A Minibinder for UPF0179 Protein DRN89_00065: Learning from Substitutions

The target is the archaeal UPF0179 protein DRN89_00065, possibly just one domain of it. The binder is a 75-residue helical minibinder.

Target sequence: MSEKKITTFVGEAQAIEGLTFVFVGKTTECDECKLKPVCIDNLEKGRVYRVVSVKDKVHSCPIHKDHVRLVEVEIAPIDVLIDPNLAYEGAIITFTPLLCHEERCKYYRYCHPPGLNPGEKCRIIKVKKKVQCPIDGVLMKATVIPQL

Starting binder sequence: NEIKKVYRLLKYLTNLYNNPYEPEEEPYKKMKKRLKKQIRKLLKYVKEKGLEEKLKKDPEYKEAYKIAKEILKRQ

Co-folded model of the target and the binder:
């Protein structure tokens, strides 16, 4: 799968290859920051990104006391539960999970994943295994990438 | 002004450290070690600048201070 690499700045704690994070958006201090176009505006709130390279360049930041560090990120793959009848690698599907409120379910995060909203399209990149949902029956665990 | 900046950073660091959805494996273990180091450094700065009592006592800031101290006491 070819993924678009995006250059951005992150705090030093997150400047680690392989780390994924949810982009939570900006604070009001970011509105006047000269880095905004390459730090905030190039990412979508609520998406999960993976750090794919860490660069030497740093810059001052109104939020971080020391600095932020230049990295390359890509949209991260996300593990979800889908209808087994739709579970074909390479297929583009609409993510339509059961909107269950059982937060104690061990599969809760796969029905309510970070980085993918119900109704959004995604591409299946890996089909993993079937699981039993006590409410929705047999579901398929799969890895997907949001189609933006 | 300075105390608010310290508070915002401390809250950011502690929230990131305590994220319940992060696995207990690399690279997240490395991130947590870095966060703990940054929290320790920030609290040392707070003490050196005479801001500690204000951070400890203020109803708005004291919870973040307490959480940070608890993080530093973990192994």
């Amino acid at each position: 799968m070819s993924e678009k690499k995006i250059t951005t700045f992150v705090g030093e704690a997150q400047a680690i290859e392989g780390l994924t994070f949810v982009f939570v958006g900006k604070t009001t201090e970011c509105d006047e920051c000269k880095l905004k176009p390459v730090c905030i505006d190039n990412l979508e709130k609520g998406r999960v990104y993976r750090v794919v390279s860490v660069k030497d360049k740093v810059h001052s930041c109104p939020i971080h006391k020391d600095h932020v560090r230049l990295v390359e990120v890509e949209i991260a793959p996300i593990d979800v539960l889908i209808d087994p009848n739709l579970a074909y690698e390479g297929a583009i599907i609409t993510f339509t999970p059961l909107l269950c409120h059982e937060e104690r379910c061990k599969y809760y995060r796969y029905c309510h994943p970070p980085g993918l909203n119900p109704g959004e399209k995604c591409r299946i990149i890996k089909v993993k295994k079937k699981v039993q949902c006590p409410i929705d029956g047999v579901l398929m665990k799969a890895t997907v990438i949001p189609q933006l | 002004n300075e105390i608010k900046k310290v508070y915002r950073l401390l809250k950011y660091l502690t929230n990131l450290y305590n994220n319940p959805y992060e696995p207990e494996e690399e690279p997240y273990k490395k991130m947590k070690k870095r966060l703990k180091k940054q929290i320790r450094k920030l609290l040392k700065y707070v003490k050196e600048k005479g801001l500690e009592e204000k951070l400890k006592k203020d109803p708005e800031y004291k919870e973040a201070y307490k959480i940070a101290k608890e993080i530093l006491k973990r192994q």

In its modelled pose, the starting design lays its first two helices against the target. On helix 1, binder Arg8 forms a salt bridge with target Glu29, Leu9 rests on target Lys65, and Tyr12 reaches target Gln14 and His64. On helix 2, Pro27, Tyr28 and Met31 cover target Gly18, Leu19 and Ala13, while Arg34 hydrogen-bonds to the target backbone at Glu12 and Ala15. Both the structures and the verdicts below are computed predictions; nothing here was measured.

Each variant is built on the template, the best design so far. Its substitutions are all in the binder, and they join the template only if the variant is predicted to bind better.

Variant 1. On helix 1, R8H replaces a long charged side chain with a smaller ring, and L9Y replaces an aliphatic one with a larger aromatic. How does this variant bind compared with the template?
Result: It is predicted to bind more tightly, so both substitutions carry forward. Arg8 gives up its salt bridge with target Glu29, and His8 finds no steady partner. Tyr9, however, covers target His64 as well as Lys65, where Leu9 touched only Lys65. Binder Gln38 also gains a hydrogen bond to target Asp66. The larger aromatic surface probably helps, though the two substitutions were not separated.

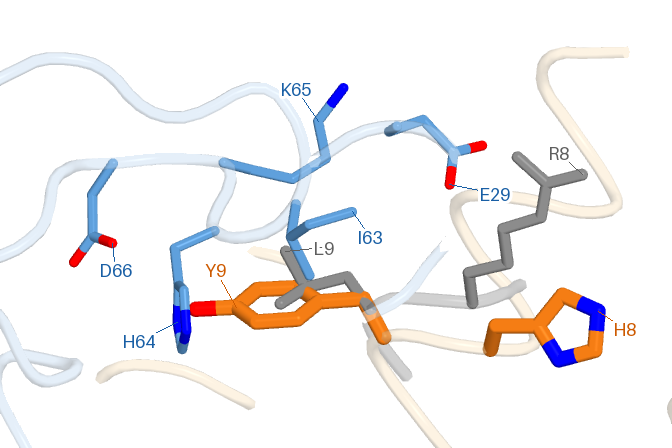
Close-up of R8H and L9Y near target Glu29, Ile63, His64, Lys65 and Asp66, with the old side chains gray, the new ones orange and the target's residues blue. Only one of the repeated predictions is pictured each time, with dashes for its possible hydrogen bonds; the text counts only contacts that most of the models share.

Variant 2. K5R keeps a positive charge on helix 1, and Y9F removes only the hydroxyl from the new tyrosine. Would this variant be preferred over the template?
Result: No; neither is predicted to bind better, and the template stays. Phe9 still covers target His64 and Lys65, just as Tyr9 did. Lys5 was only grazing target Glu29, and Arg5 now lies near the like-charged target Lys65. The ring, which both versions share, probably matters more here than the hydroxyl.

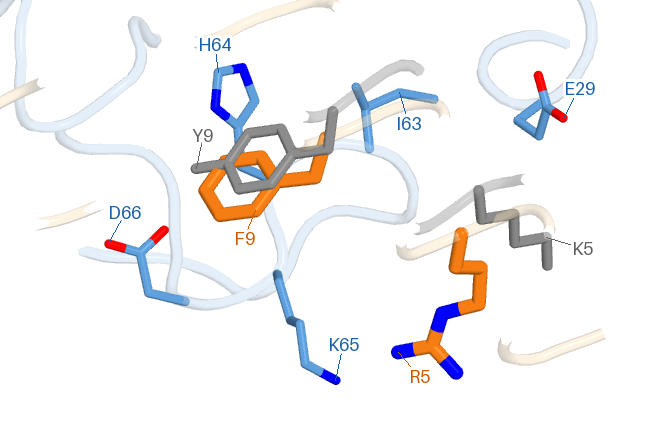
Close-up of K5R and Y9F near target Glu29, Ile63, His64, Lys65 and Asp66.

Variant 3. On helix 2, Y28A cuts a large aromatic down to a methyl group, and Q38R swaps a neutral side chain for a positive one. Would the binder bind better or worse?
Result: Better, by prediction, and both substitutions carry forward. Tyr28 had packed against target Leu19 and hydrogen-bonded to Thr20; Ala28 keeps only a faint touch on Leu19. Meanwhile Arg38 turns a hydrogen bond with target Asp66 into a salt bridge and also covers target Glu12. The attraction of opposite charges may outweigh what Tyr28 gave up, but the pair was tested together.

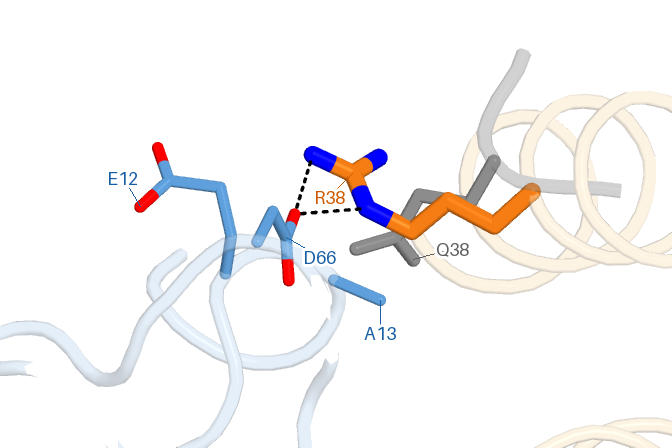
Close-up of Q38R near target Glu12, Ala13 and Asp66.

Variant 4. L10I on helix 1 and L42I on helix 2 each exchange one aliphatic side chain for another of the same size. Does this improve complementarity with the target?
Result: No, predicted binding is essentially unchanged, and the template stays. Residue 10 has no steady target contact before or after. Ile42 settles against target Lys65, which Leu42 only brushed, yet that small gain does not register in the ranking.

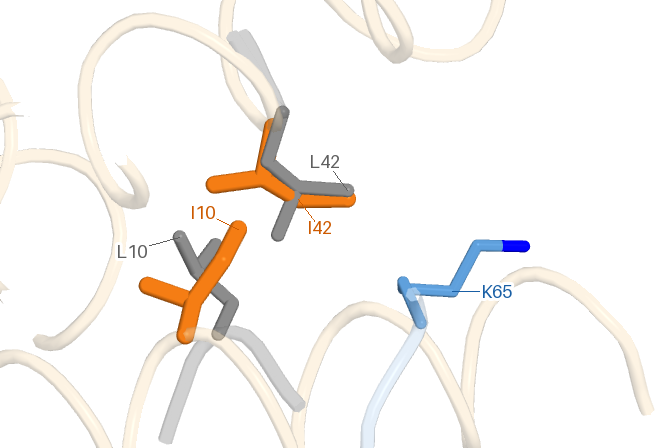
Close-up of L10I and L42I near target Lys65.

Variant 5. Y9R and L16P fall on helix 1, and Y21D falls in the loop before helix 2. Does this variant outperform the template?
Result: No, it is predicted to underperform by a wide margin, and the template stays. The whole pose shifts. Arg9 keeps target Ile63 and Lys65 but loses His64; Pro16 loses target Gln14; and Asp21 abandons the patch of target Thr20, Val22, Val48 and Pro114 that Tyr21 covered. The salt bridge between binder Glu22 and target Arg109 goes too. Losing two aromatic side chains is a likely cost, but the blame cannot be divided among the three substitutions.

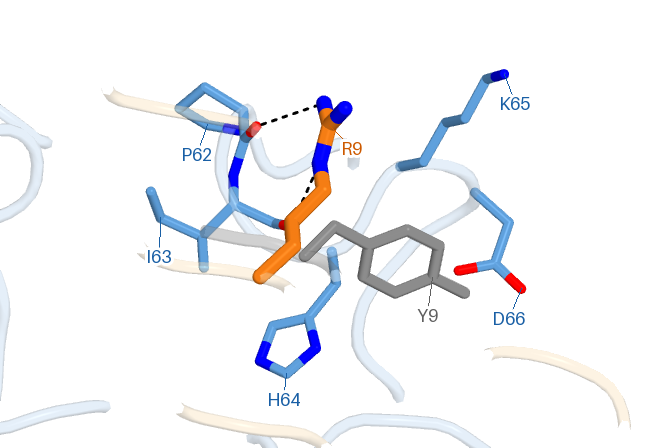
Close-up of Y9R near target Pro62, Ile63, His64, Lys65 and Asp66.

Variant 6. K4L puts a greasy side chain on helix 1, E22N removes a negative charge from the loop, and L42I returns on helix 2. Can this variant out-bind the template?
Result: Yes, it is predicted to, and all three substitutions carry forward. Leu4 rests on target Glu29, which Lys4 only grazed, and Ile42 again packs against target Lys65. Asn22 trades the salt bridge with target Arg109 for a hydrogen bond to target Thr20. Since a salt bridge is lost, the contacts explain the gain only in part, and no single substitution can claim it.

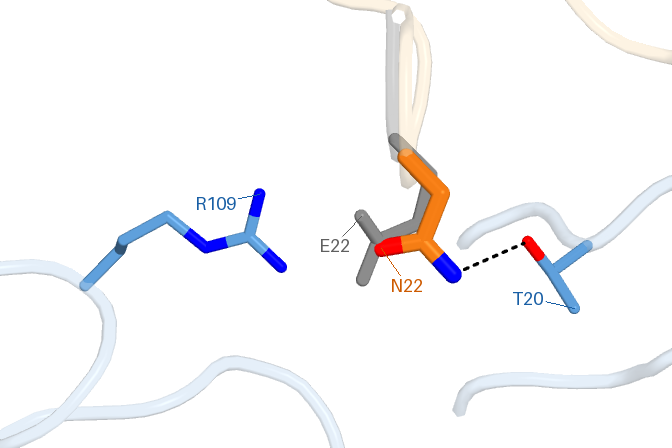
Close-up of E22N near target Thr20 and Arg109.

Variant 7. L4I reshapes the new aliphatic side chain on helix 1, and Y9F again removes the tyrosine hydroxyl. How does this variant bind compared with the template?
Result: It is predicted to bind more weakly, and the template stays. Ile4 loses most of Leu4's contact with target Glu29, while Phe9 holds target His64 and Lys65 as Tyr9 did. Binder Tyr12 and Arg38 also lose their packing on target Gln14 and Glu12. Y9F came without penalty in variant 2, so the altered shape at position 4 is the likelier problem, though this is not proven.

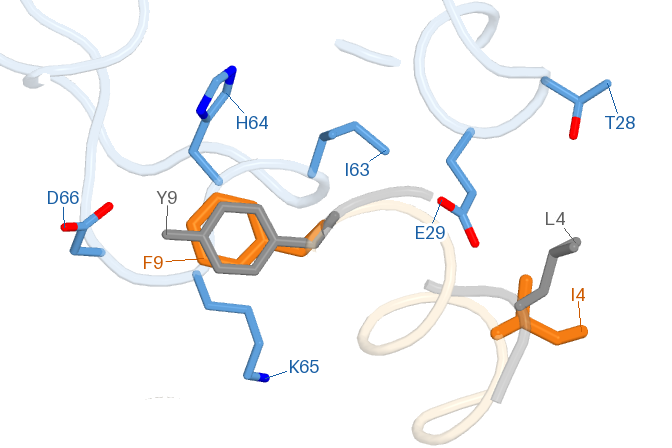
Close-up of L4I and Y9F near target Thr28, Glu29, Ile63, His64, Lys65 and Asp66.

Variant 8. H8K and Y9K add positive charge to helix 1, while R34L and L35V leave helix 2 with two aliphatic neighbors. Would this variant be preferred over the template?
Result: No, the template is predicted to bind better and stays. Lys8 does gain a salt bridge with target Glu29, but Lys9 loses target His64. Leu34 cannot replace Arg34's hydrogen bonds to the target backbone at Glu12 and Ala15, and Val35 barely reaches target Ala13. The loss of polar bonding at position 34 is a plausible cause among several.

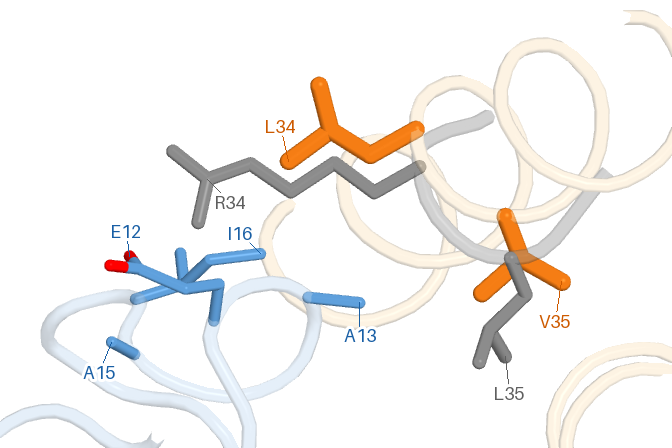
Close-up of R34L and L35V near target Glu12, Ala13, Ala15 and Ile16.

Variant 9. N15D lies on helix 1, Y45F on helix 2, K66E on helix 4 and R74N near the chain's end. Would the binder bind better or worse?
Result: Better, by prediction, and all four substitutions carry forward. The contacts do not explain why. Residues 15, 66 and 74 have no steady target contact before or after, and Phe45 only brushes target Lys65, where Tyr45 packed against it. The one visible gain is binder His8 settling on target Glu29.

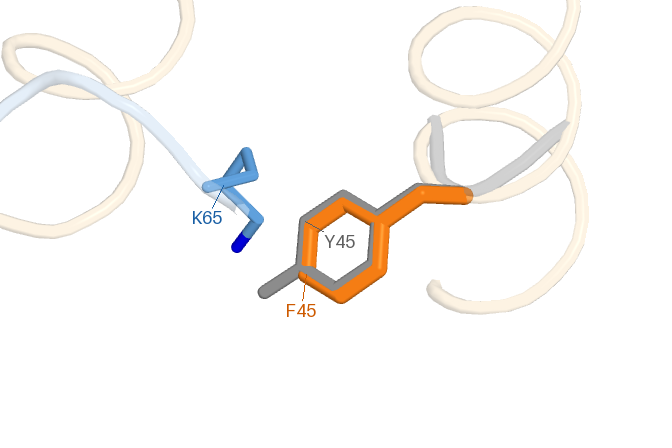
Close-up of Y45F near target Lys65.

Variant 10. I3L on helix 1 and E25D in the loop are both conservative substitutions. Do they improve complementarity with the target?
Result: No, predicted binding is about the same, and the template stays. Neither position has a steady target contact in either version, which fits the flat outcome.

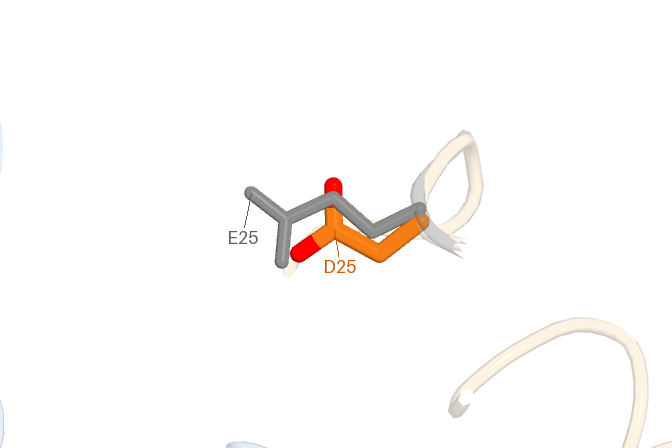
Close-up of E25D, with no target residue close enough to be drawn.

Variant 11. Y9K replaces an aromatic on helix 1, and R34K keeps the positive charge on helix 2 but changes the group that carries it. Does this variant outperform the template?
Result: No, it is predicted to fall far behind, and the template stays. Lys9 loses target His64 and sits beside the like-charged Lys65. Lys34 still touches target Ala13 but loses Ile16 and both backbone hydrogen bonds. Charge alone, it seems, does not replace arginine at position 34, although Y9K may share the blame.

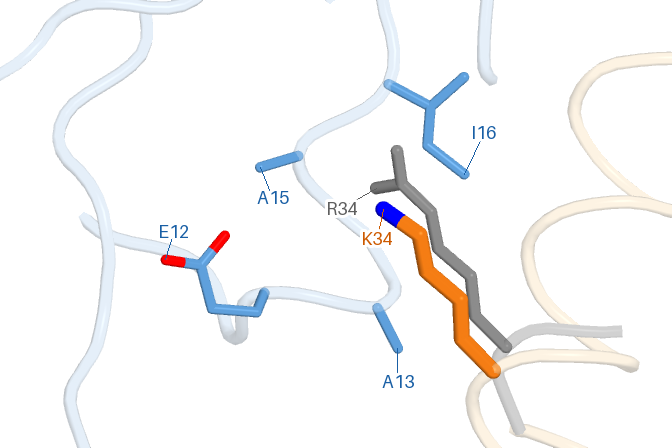
Close-up of R34K near target Glu12, Ala13, Ala15 and Ile16.

Variant 12. Y12V shrinks an aromatic on helix 1; on helix 2, M31W and L35F add bulk and R38T removes a charge. Can this variant out-bind the template?
Result: No, it is predicted to fall far short, and the template stays. The model no longer places the binder reliably, so the new contacts cannot be read. At stake were Tyr12's hold on target Gln14 and His64, the packing of Met31 and Leu35 on target Ala13, and Arg38's salt bridge with target Asp66. Loss of that charge pair may contribute.

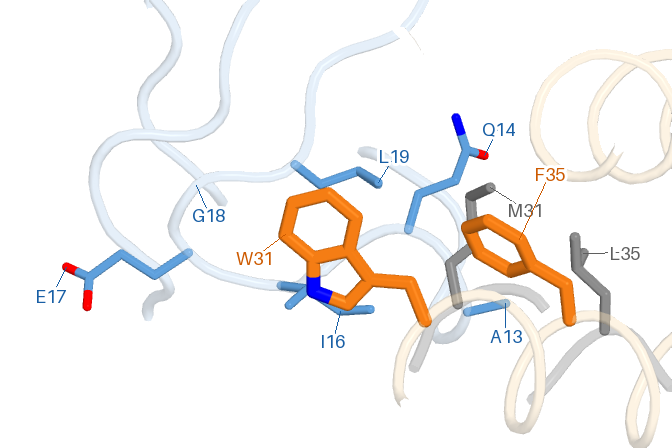
Close-up of M31W and L35F near target Ala13, Gln14, Ile16, Glu17, Gly18 and Leu19.

Variant 13. Y21E and N22E bring two negative charges to the loop, while R38H and I42Q alter helix 2. How does this variant bind compared with the template?
Result: It is predicted to bind much more weakly, and the template stays. Its placement is too uncertain to interpret. In the template, Tyr21 covers target Thr20, Val48, Arg109 and Pro114, and both Tyr21 and Asn22 hydrogen-bond to Arg109. Negative charge might have been expected to suit Arg109, so losing Tyr21's aromatic surface may matter more.

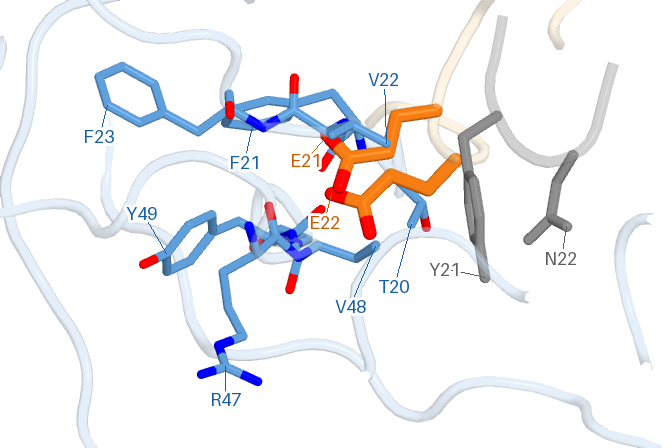
Close-up of Y21E and N22E, with the variant laid onto the template's pose, near target residues including Thr20, Val22, Arg47 and Val48.

Variant 14. P27V falls at the start of helix 2, and R34Y replaces a charged side chain with an aromatic one further along. Would this variant be preferred over the template?
Result: No, the template is predicted to bind far better and stays. No dependable pose emerges. Pro27 had covered target Gly18 and Leu19, and Arg34 had held the backbone of target Glu12 and Ala15. Tyrosine lacks arginine's charge and its several hydrogen-bonding groups, a likely handicap, but P27V is not excluded.

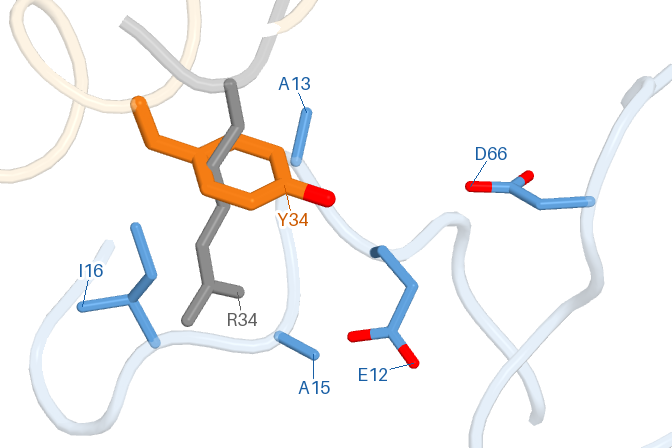
Close-up of R34Y near target Glu12, Ala13, Ala15, Ile16 and Asp66.

Variant 15. H8K places a full positive charge on helix 1, and R38E reverses the charge on helix 2. Would the binder bind better or worse?
Result: Worse, apparently, by prediction, and the template stays. Lys8 forms a salt bridge with target Glu29, replacing His8's hydrogen bond and its packing on Thr27 and Glu29. Glu38, in contrast, gives up the salt bridge with target Asp66 and sits near it with the same charge. That repulsion is the probable cost.

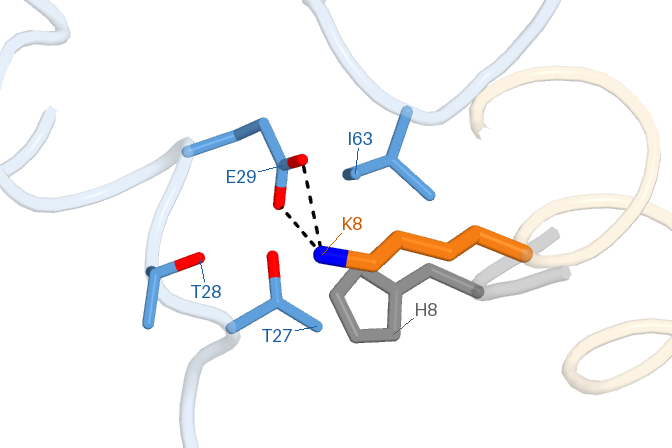
Close-up of H8K near target Thr27, Thr28, Glu29 and Ile63.

Variant 16. On helix 2, A28M enlarges a small side chain and L35N makes a greasy one polar. Does this improve complementarity with the target?
Result: No, predicted binding worsens greatly, and the template stays. The variant has no trustworthy pose. Ala28 had barely met target Leu19, whereas Leu35 packed on target Ala13. A polar side chain is a poor match for that nonpolar neighbor, which may be part of the reason.

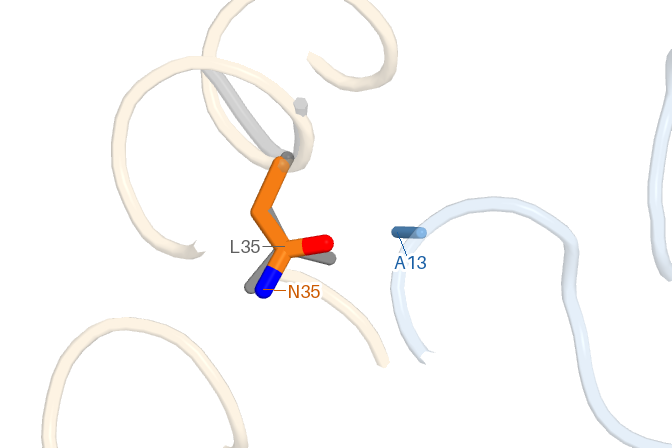
Close-up of L35N, with the variant laid onto the template's pose, near target Ala13.

Variant 17. Y21N changes the loop, while M31E, R38H and I42L change helix 2. Does this variant outperform the template?
Result: No, it is predicted to underperform badly, and the template stays. Again the pose cannot be trusted. The template's Tyr21 patch, Met31's packing on target Ala13 and Leu19, and Arg38's salt bridge with target Asp66 were all put at risk together. Charged Glu31 facing those nonpolar residues is one plausible fault.

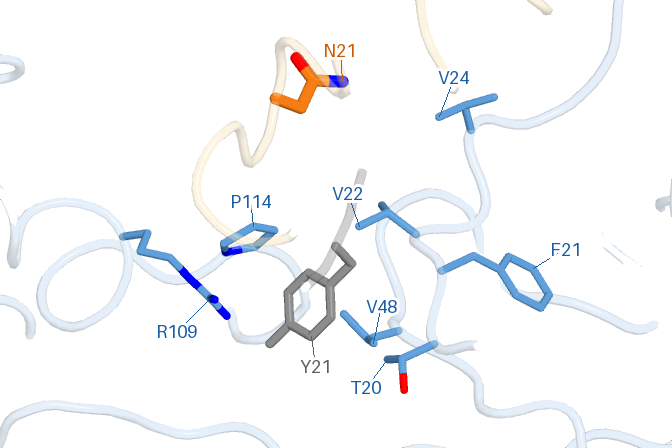
Close-up of Y21N, with the variant laid onto the template's pose, near target residues including Thr20, Val22, Val48, Arg109 and Pro114.

Variant 18. Y9T and Y12Q remove two aromatics from helix 1, while M31I and F45V reshape helix 2. Can this variant out-bind the template?
Result: No, it is predicted to fall far short, and the template stays. The binder's placement is unreliable. Tyr9 and Tyr12 had together covered target Ile63, His64, Lys65 and Gln14, and smaller, nonaromatic side chains probably cannot cover as much.

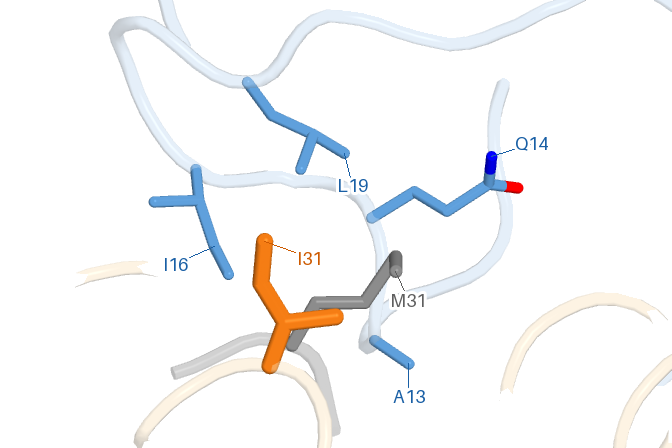
Close-up of M31I, with the variant laid onto the template's pose, near target Ala13, Gln14, Ile16 and Leu19.

Variant 19. H8K and L16K add positive charges to helix 1, and A28G trims helix 2 to a bare glycine. How does this variant bind compared with the template?
Result: It is predicted to bind much more weakly, and the template stays. Lys8 gains a salt bridge with target Glu29, Lys16 still packs on target Gln14, and Gly28 barely meets Leu19, as Ala28 did. Elsewhere, Lys5 loses target Glu29, Tyr9 loses Ile63 and Tyr12 loses Gln14. These losses fit a weaker interface, but not obviously one so much weaker.

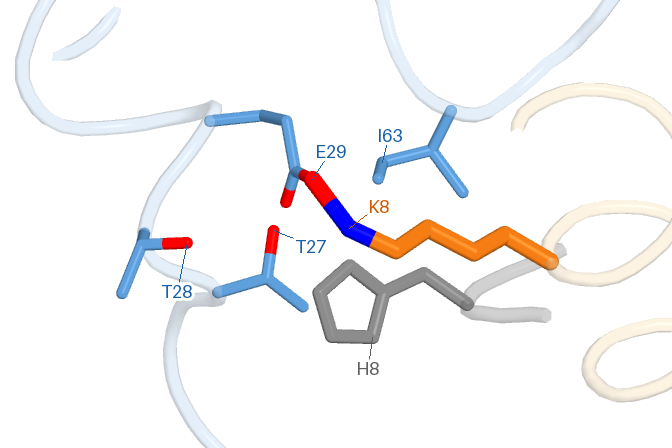
Close-up of H8K near target Thr27, Thr28, Glu29 and Ile63.

The best design overall is therefore the template set by variant 9, predicted to bind far better than the starting design. It carries K4L, R8H, L9Y, N15D, E22N, Y28A, Q38R, L42I, Y45F, K66E and R74N.

Best binder sequence: NEILKVYHYLKYLTDLYNNPYNPEEEPAKKMKKRLKKRIRKILKFVKEKGLEEKLKKDPEYKEAYEIAKEILKNQ

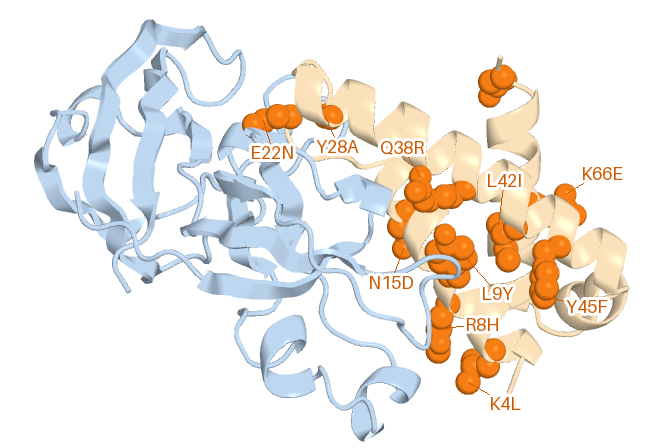
The whole final complex, with the target pale blue, the binder pale orange and the side chains that differ from the start shown as orange spheres.

What this target wants from a binder

The predictions favor an aromatic side chain at position 9, over target His64 and Lys65. Tyrosine serves well and phenylalanine may be tolerated, but every variant with lysine, arginine or threonine there ranked lower. Nearby, histidine at position 8 looks preferable to lysine: three variants with H8K lost ground despite a salt bridge with target Glu29, though always with other substitutions alongside.

On helix 2, arginine is favored at position 34, where it holds the target backbone at Glu12 and Ala15; leucine, lysine and tyrosine all appeared in weaker variants. Arginine also suits position 38, opposite target Asp66, and a negative charge there is best avoided. Between them, Met31 and Leu35 offer nonpolar contact to target Ala13, and no variant that replaced either one gained.

In the loop, Tyr21 covers a broad patch around target Thr20, Val48 and Pro114, and polar or acidic replacements came only with large losses. Tyr12, Leu16 and Pro27 also look worth keeping, though their replacements were never tested alone. Position 28 can stay small, since alanine was accepted in place of tyrosine.

The broader lesson is to weigh the whole interface. A new salt bridge does not guarantee a better prediction, and some gains, like those of variant 9, come from substitutions whose contacts do not explain them.